# Designing a minibinder against a DJ-1/PfpI domain protein

The target is a DJ-1/PfpI domain-containing protein from Candidatus Nanopusillus sp., and the sequence shown may be just one domain of it.

Target sequence: MILLFCGQIKFMNLILIPRRGFFDEDLLNLAEIINQRFFIATKNREIAIGKYGTRVIPDFSIYEILKSTINAFDNLFIIADEGWKDLYDTDTKTLIARFSVYPRKIFAISLAPILLAKSGFLSGKIATYNNKDFPEYEKLFMKYGVRLVDFPVFKHENIITCKGRETLPLIKKYL

Starting minibinder, 68 residues: MEIILRRIDSNGDEIIVTVDLDRRVVFINSDGLVTTIELANEERFNSFVERLKRRYEVIGVRRRSRRR

In silico complex, binder last:
Amino acid sequence: MILLFCGQIKFMNLILIPRRGFFDEDLLNLAEIINQRFFIATKNREIAIGKYGTRVIPDFSIYEILKSTINAFDNLFIIADEGWKDLYDTDTKTLIARFSVYPRKIFAISLAPILLAKSGFLSGKIATYNNKDFPEYEKLFMKYGVRLVDFPVFKHENIITCKGRETLPLIKKYL
Amino acid sequence: MEIILRRIDSNGDEIIVTVDLDRRVVFINSDGLVTTIELANEERFNSFVERLKRRYEVIGVRRRSRRR
């Protein structure tokens, strides 16, 4: 598909969620405010279920994105609460690395910033996260060398971190 | 019953959303791949549909008496 259209690549949004342990309204709010087409991935193309029962049938696995479709996407959005742990692996780190290169952007919402931190993408950088619901993660961010700020959204180069919940719409200025 | 929503994205591309009111399912489809979101309860579903109507234009309403 992309080879047939290599002269004009349409930039789209990729949303990565874990199969469990994400806040439903973070996803629904993001789906409402995104200005361009988006598709949803889970690690292994599992059906995802949010903490309040929202079922999502994903479009892709991470492997499928890495193998054939990465060039179609401009932005990566990662939404996770406790489910960030299920996303942590080599393929996810490779995906994050591909989006960490300008002009692509990464948006990490709620606890997703800790996934970036553990994967080595926030060391020495300024970030925020959902410290209201997950205050116990503050020490872990410090262990990974992250400089935490208490702003609802913070942009450090091409990485945008966001507390999520009612603050999620504030990312619109970076879309 | 289905509600059909449409908007033009920032690239000028059409995004079509179909809302299945009977199954409480939202189908997001702008290029032939269908992203499916099924809401667990009626209140959350209705809230999400009303939020989508603020961004999208309703272009159709269809009865679902049989499958297409």

The site comprises a target helix bearing E25, L28 and E32, a loop running from I34 to R37, and strands that include F38 to I40 and R55 to I57. All structures and binding outcomes here are computed by structure prediction, not measured.

Every change is made in the binder. Each mutant is built on, and compared with, the best design so far, which we call the template.

## 1. R44G

Binder R44, in the helix, forms a salt bridge with target E25 and rests against Y52. Relative to the template, R44G is predicted to leave complex formation about unchanged. Glycine makes no steady target contact, so the salt bridge seems dispensable. The template stays.

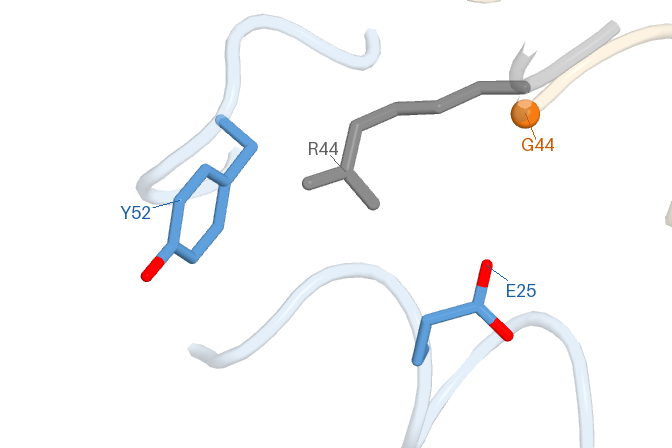
R44G beside target E25 and Y52, with the old side chain gray, the new one orange and target residues blue. These views use one predicted model apiece and draw its polar contacts as dashes; the discussion ignores those that don't recur across predictions.

## 2. R7H

Binder R7, in the first strand, hydrogen-bonds to the backbone of target I34 and touches N35. The R7H mutant performs worse in the prediction and is dropped. It cannot be placed reliably on the target, perhaps because histidine is too short to reach that backbone.

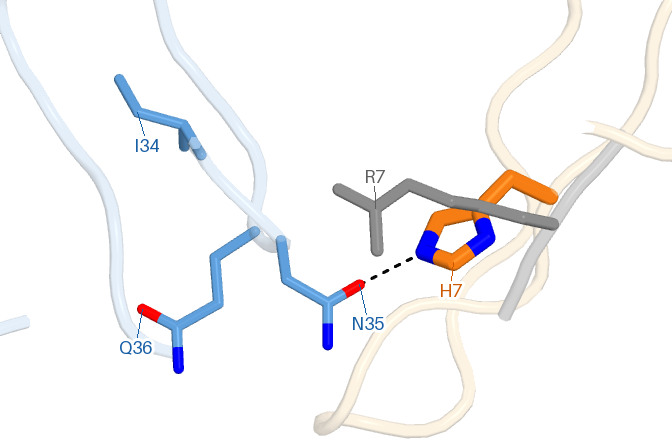
R7H with target I34, N35 and Q36.

## 3. D13F

Binder D13, in the second strand, lies against target K10 and R37, forming a salt bridge with K10. With D13F in place, the binder is predicted to bind better, and this mutant becomes the template.

Phenylalanine gives up K10 but keeps R37, while binder S10 gains a hydrogen bond to the target N35 backbone and binder S30 meets target F39. A flat ring plausibly suits arginine's flat, charged head and nonpolar stem.

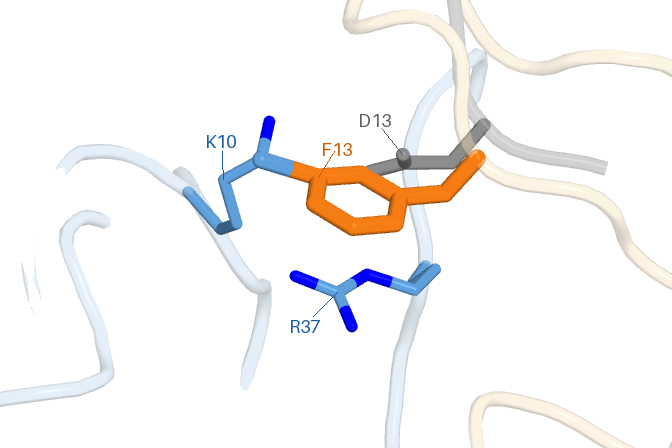
D13F with target K10 and R37.

## 4. R55E

Binder R55, in the helix, hydrogen-bonds to the backbone of target E32, touches E32 and I33, and sits near the like-charged K172. Taken on its own, R55E appears to disfavor binding in the model. Glutamate loses those contacts and brings negative charge close to target E32, so repulsion is a likely contributor. We keep the template.

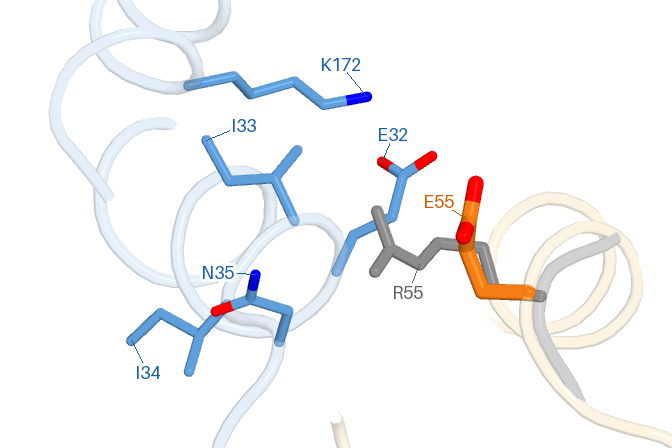
R55E with target E32, I33, I34, N35 and K172.

## 5. L33I

Binder L33, in the fourth strand, nestles against target F39 and F60. Relative to the template, L33I is predicted to favor complex formation strongly, and it is carried forward.

Isoleucine keeps F39 and touches D59 instead of F60. That small shift hardly explains so large a gain. One possibility is that isoleucine, which branches at its beta carbon and suits strands, steadies this part of the binder.

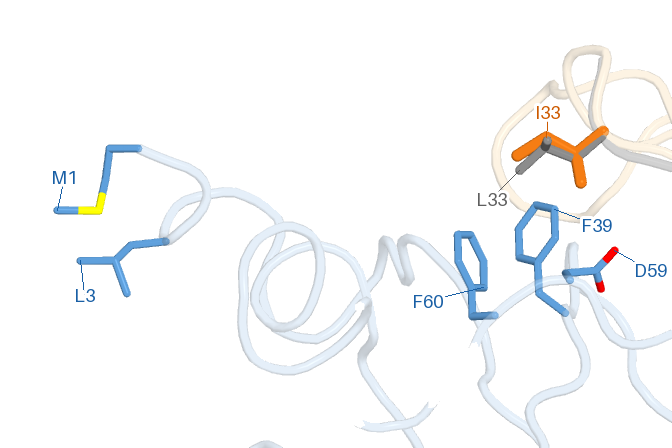
L33I with target M1, L3, F39, D59 and F60.

## 6. I28A and I33E

Binder I28, in the third strand, contacts target F38, while binder I33 contacts target F39 and D59. The double mutant performs far worse in the prediction and is discarded.

No dependable binding pose emerges. Alanine removes nonpolar bulk, and glutamate would put a charge beside an aromatic ring and the acidic D59. Either could be responsible.

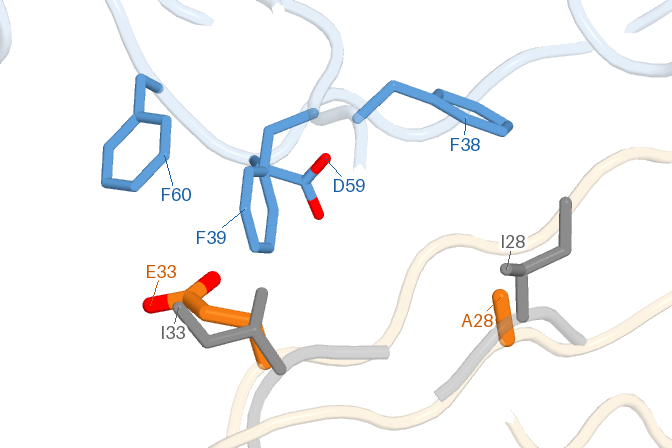
I28A and I33E, laid onto the earlier design's pose, with target F38, F39, D59 and F60.

## 7. D9Q and R44W

Binder D9, in the first strand, touches target Q36 and hydrogen-bonds to the R37 backbone. Binder R44 meets target E25 and Y52. With both changes, predicted binding is far worse, so the template stands.

The complex cannot be modelled with confidence. Since glycine is tolerated at 44, losing arginine is an unlikely explanation. Tryptophan's bulk or the longer side chain at 9 may be the problem.

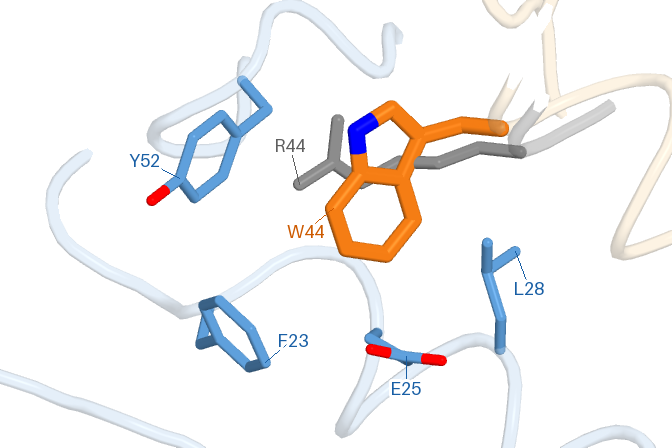
R44W with target F23, E25, L28 and Y52.

## 8. F13D

Binder F13 lies against target R37, and this change restores the starting aspartate. Taken on its own, F13D strongly disfavors predicted binding, and phenylalanine stays.

Aspartate forms salt bridges with both target K10 and R37, which looks attractive on paper. Exposed charges must shed water to pair, however, so these bridges may be worth less than the ring's contact.

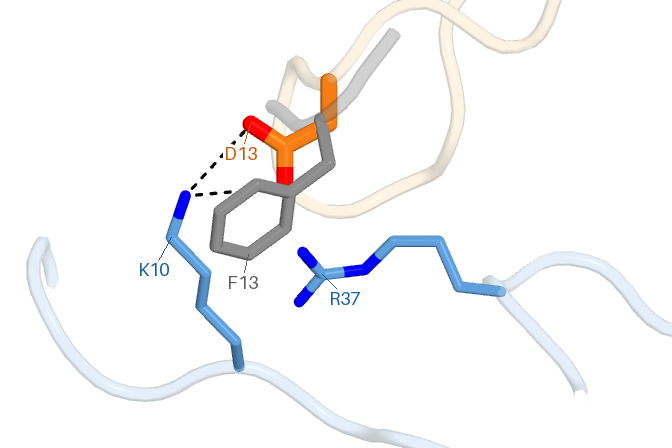
F13D with target K10 and R37.

## 9. S10D

Binder S10, in a loop, hydrogen-bonds to target Q36. Relative to the template, S10D seems to leave modelled complex formation about the same. Aspartate turns to target N35, with hydrogen bonds that include a backbone pairing. One polar partner apparently substitutes for another, and the change is not kept.

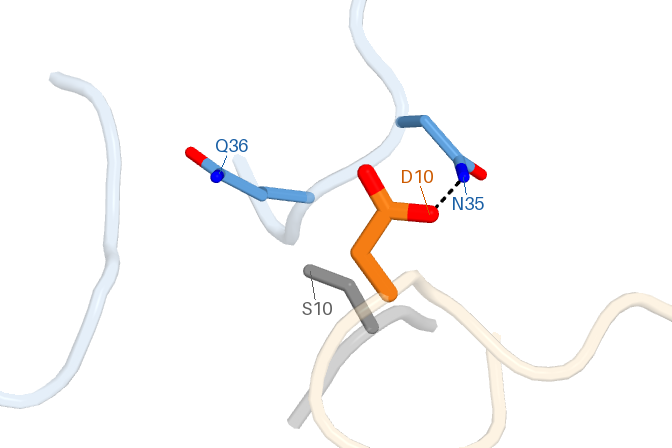
S10D with target N35 and Q36.

## 10. D9S and F48Y

Binder D9 meets target Q36 and the R37 backbone, while binder F48, in the helix, covers target L28 and A31. This mutant performs far worse than the template in the prediction and is set aside.

Serine touches N35 instead, and tyrosine keeps only L28. Binder R7 gains a salt bridge to target E32, but binder I15, S30 and I33 lose contact with target R37, F39 and D59, respectively. The interface appears to shift, though we cannot say which change drives it.

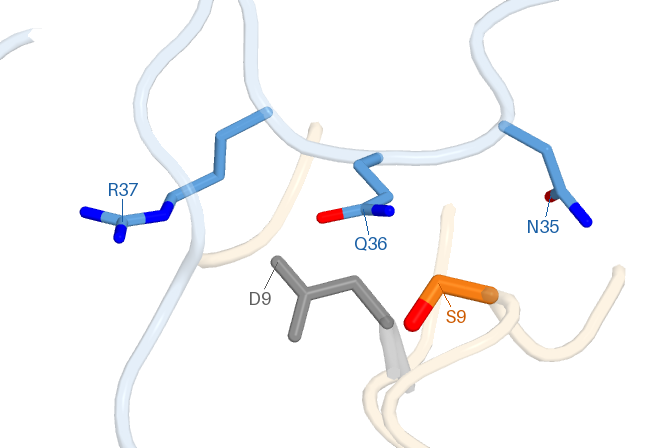
D9S with target N35, Q36 and R37.

## 11. I15L

Binder I15, in the second strand, rests against target R37. With I15L in place, the binder is expected to bind worse, so isoleucine stays. Leucine still touches R37, and the contacts offer no explanation. Its weaker preference for strands may matter.

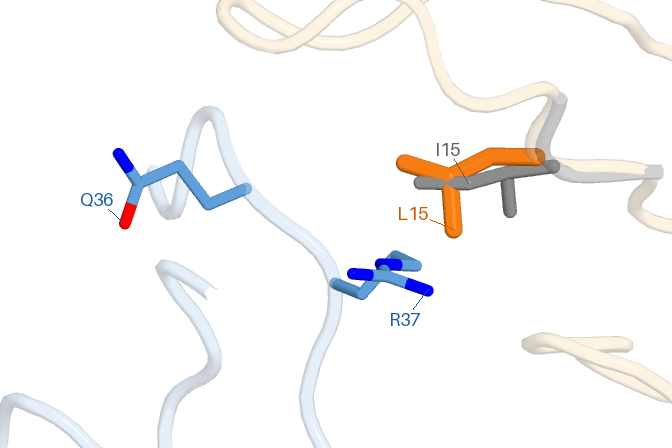
I15L with target Q36 and R37.

## 12. F13V and D31E

Binder F13 leans on target R37, and binder D31, in a loop, forms a salt bridge with the same arginine. Taken together, the changes appear to disfavor binding in the model and are rejected.

Neither new residue holds a steady target contact, and binder S30 and I33 lose target F39 and D59, respectively. A loosened grip around R37 is a plausible cause, but the two effects cannot be separated.

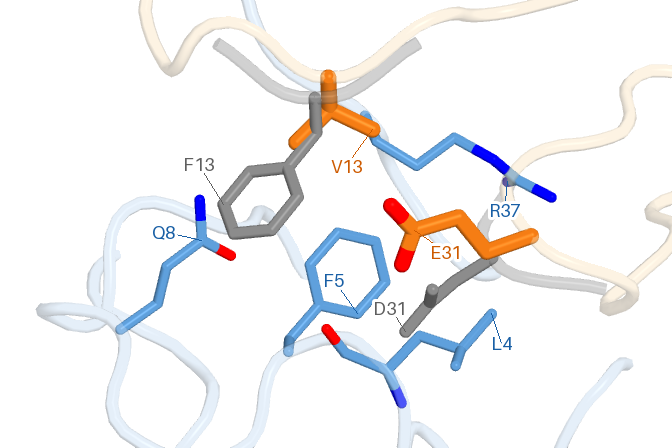
F13V and D31E with target L4, F5, Q8 and R37.

## 13. R55Q

Binder R55 touches target E32 and I33 and hydrogen-bonds to the E32 backbone. Relative to the template, R55Q is predicted to leave complex formation roughly unaffected, and arginine stays.

Glutamine still touches E32, and binder R7 gains a hydrogen bond to target N35. Set beside R55E, this suggests that avoiding negative charge here matters more than supplying positive charge.

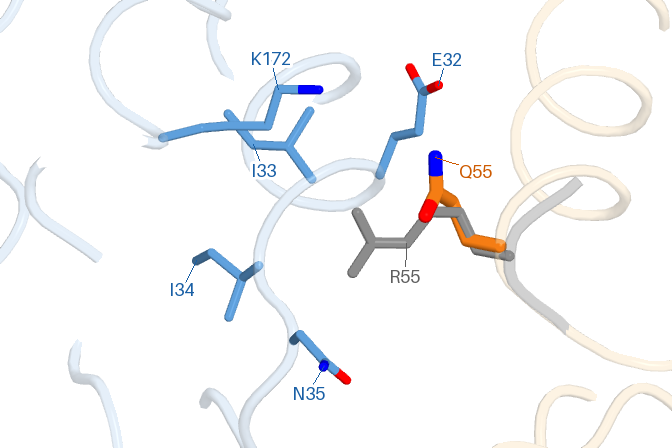
R55Q with target E32, I33, I34, N35 and K172.

## 14. F13W and I37V

Binder F13 contacts target R37, while binder I37, in the fourth strand, only grazes target L28, T54 and R55. The mutant performs far worse in the prediction and is not retained.

Its position on the target is left uncertain. Tryptophan may be too large, or valine may weaken the binder's own core, so this pair sets no firm size limit at 13.

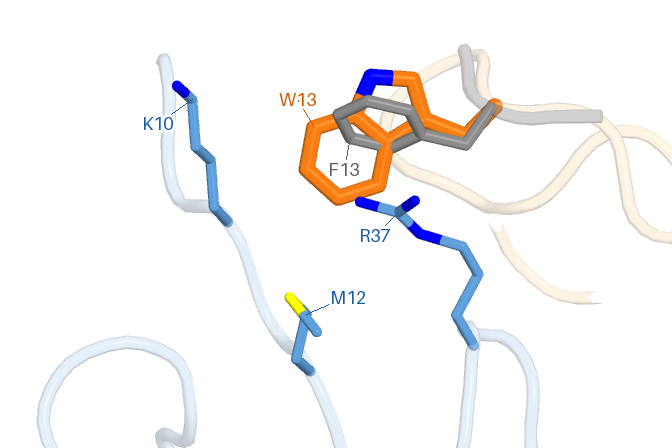
F13W with target K10, M12 and R37.

## 15. L39I and R55K

Binder L39, in the fourth strand, touches target L28, and binder R55 meets target E32 and I33, near K172. With both changes, the binder is predicted to bind better, and this mutant becomes the template.

Isoleucine keeps L28. Lysine hydrogen-bonds to target N35 and the backbones of E32 and I34, and is no longer close to K172. Binder R44 gains contact with target L28, while binder D9 loses its bond to the R37 backbone. Lysine's hydrogen bonds or isoleucine's strand preference could each help, but neither change is tested alone.

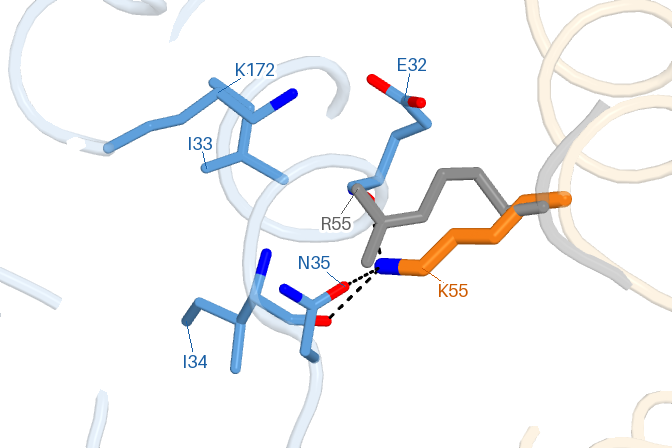
R55K with target E32, I33, I34, N35 and K172.

## What the target wants from a binder

The best design overall carries D13F, L33I, L39I and R55K. It is predicted to bind far better than the starting design, with a confidently modelled interface.

Final sequence: MEIILRRIDSNGFEIIVTVDLDRRVVFINSDGIVTTIEIANEERFNSFVERLKRKYEVIGVRRRSRRR

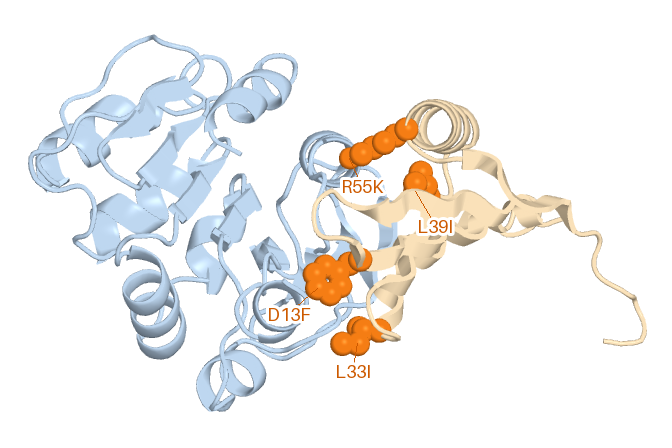
The final complex, with the target pale blue, the binder pale orange and side chains that differ from the start as orange spheres.

The modelled interface rests on strand pairing, with binder T36 and E38 bonding backbone to backbone with target I57 and R55. Nonpolar contacts flank it: binder I28 and I33 meet target F38 and F39, while binder I39 and F48 cover target L28. The predictions clearly favor isoleucine over leucine at 33, whereas support for the others in this group comes only from paired changes.

Around target R37, the predictions favor phenylalanine at binder position 13 and isoleucine at 15, with D31 supplying a salt bridge. Along target E32 to N35, they favor arginine over histidine at binder position 7 and a long, polar, nonacidic side chain at 55. Binder positions 10 and 44 look more forgiving, accepting aspartate and glycine, respectively.

The predictions argue against acidic residues at binder positions 13 and 55 and, less conclusively, against a charge at 33 or replacing D9. Above all, they caution against judging a design by its salt bridges, since losing one can be neutral and gaining them can accompany much weaker predicted binding.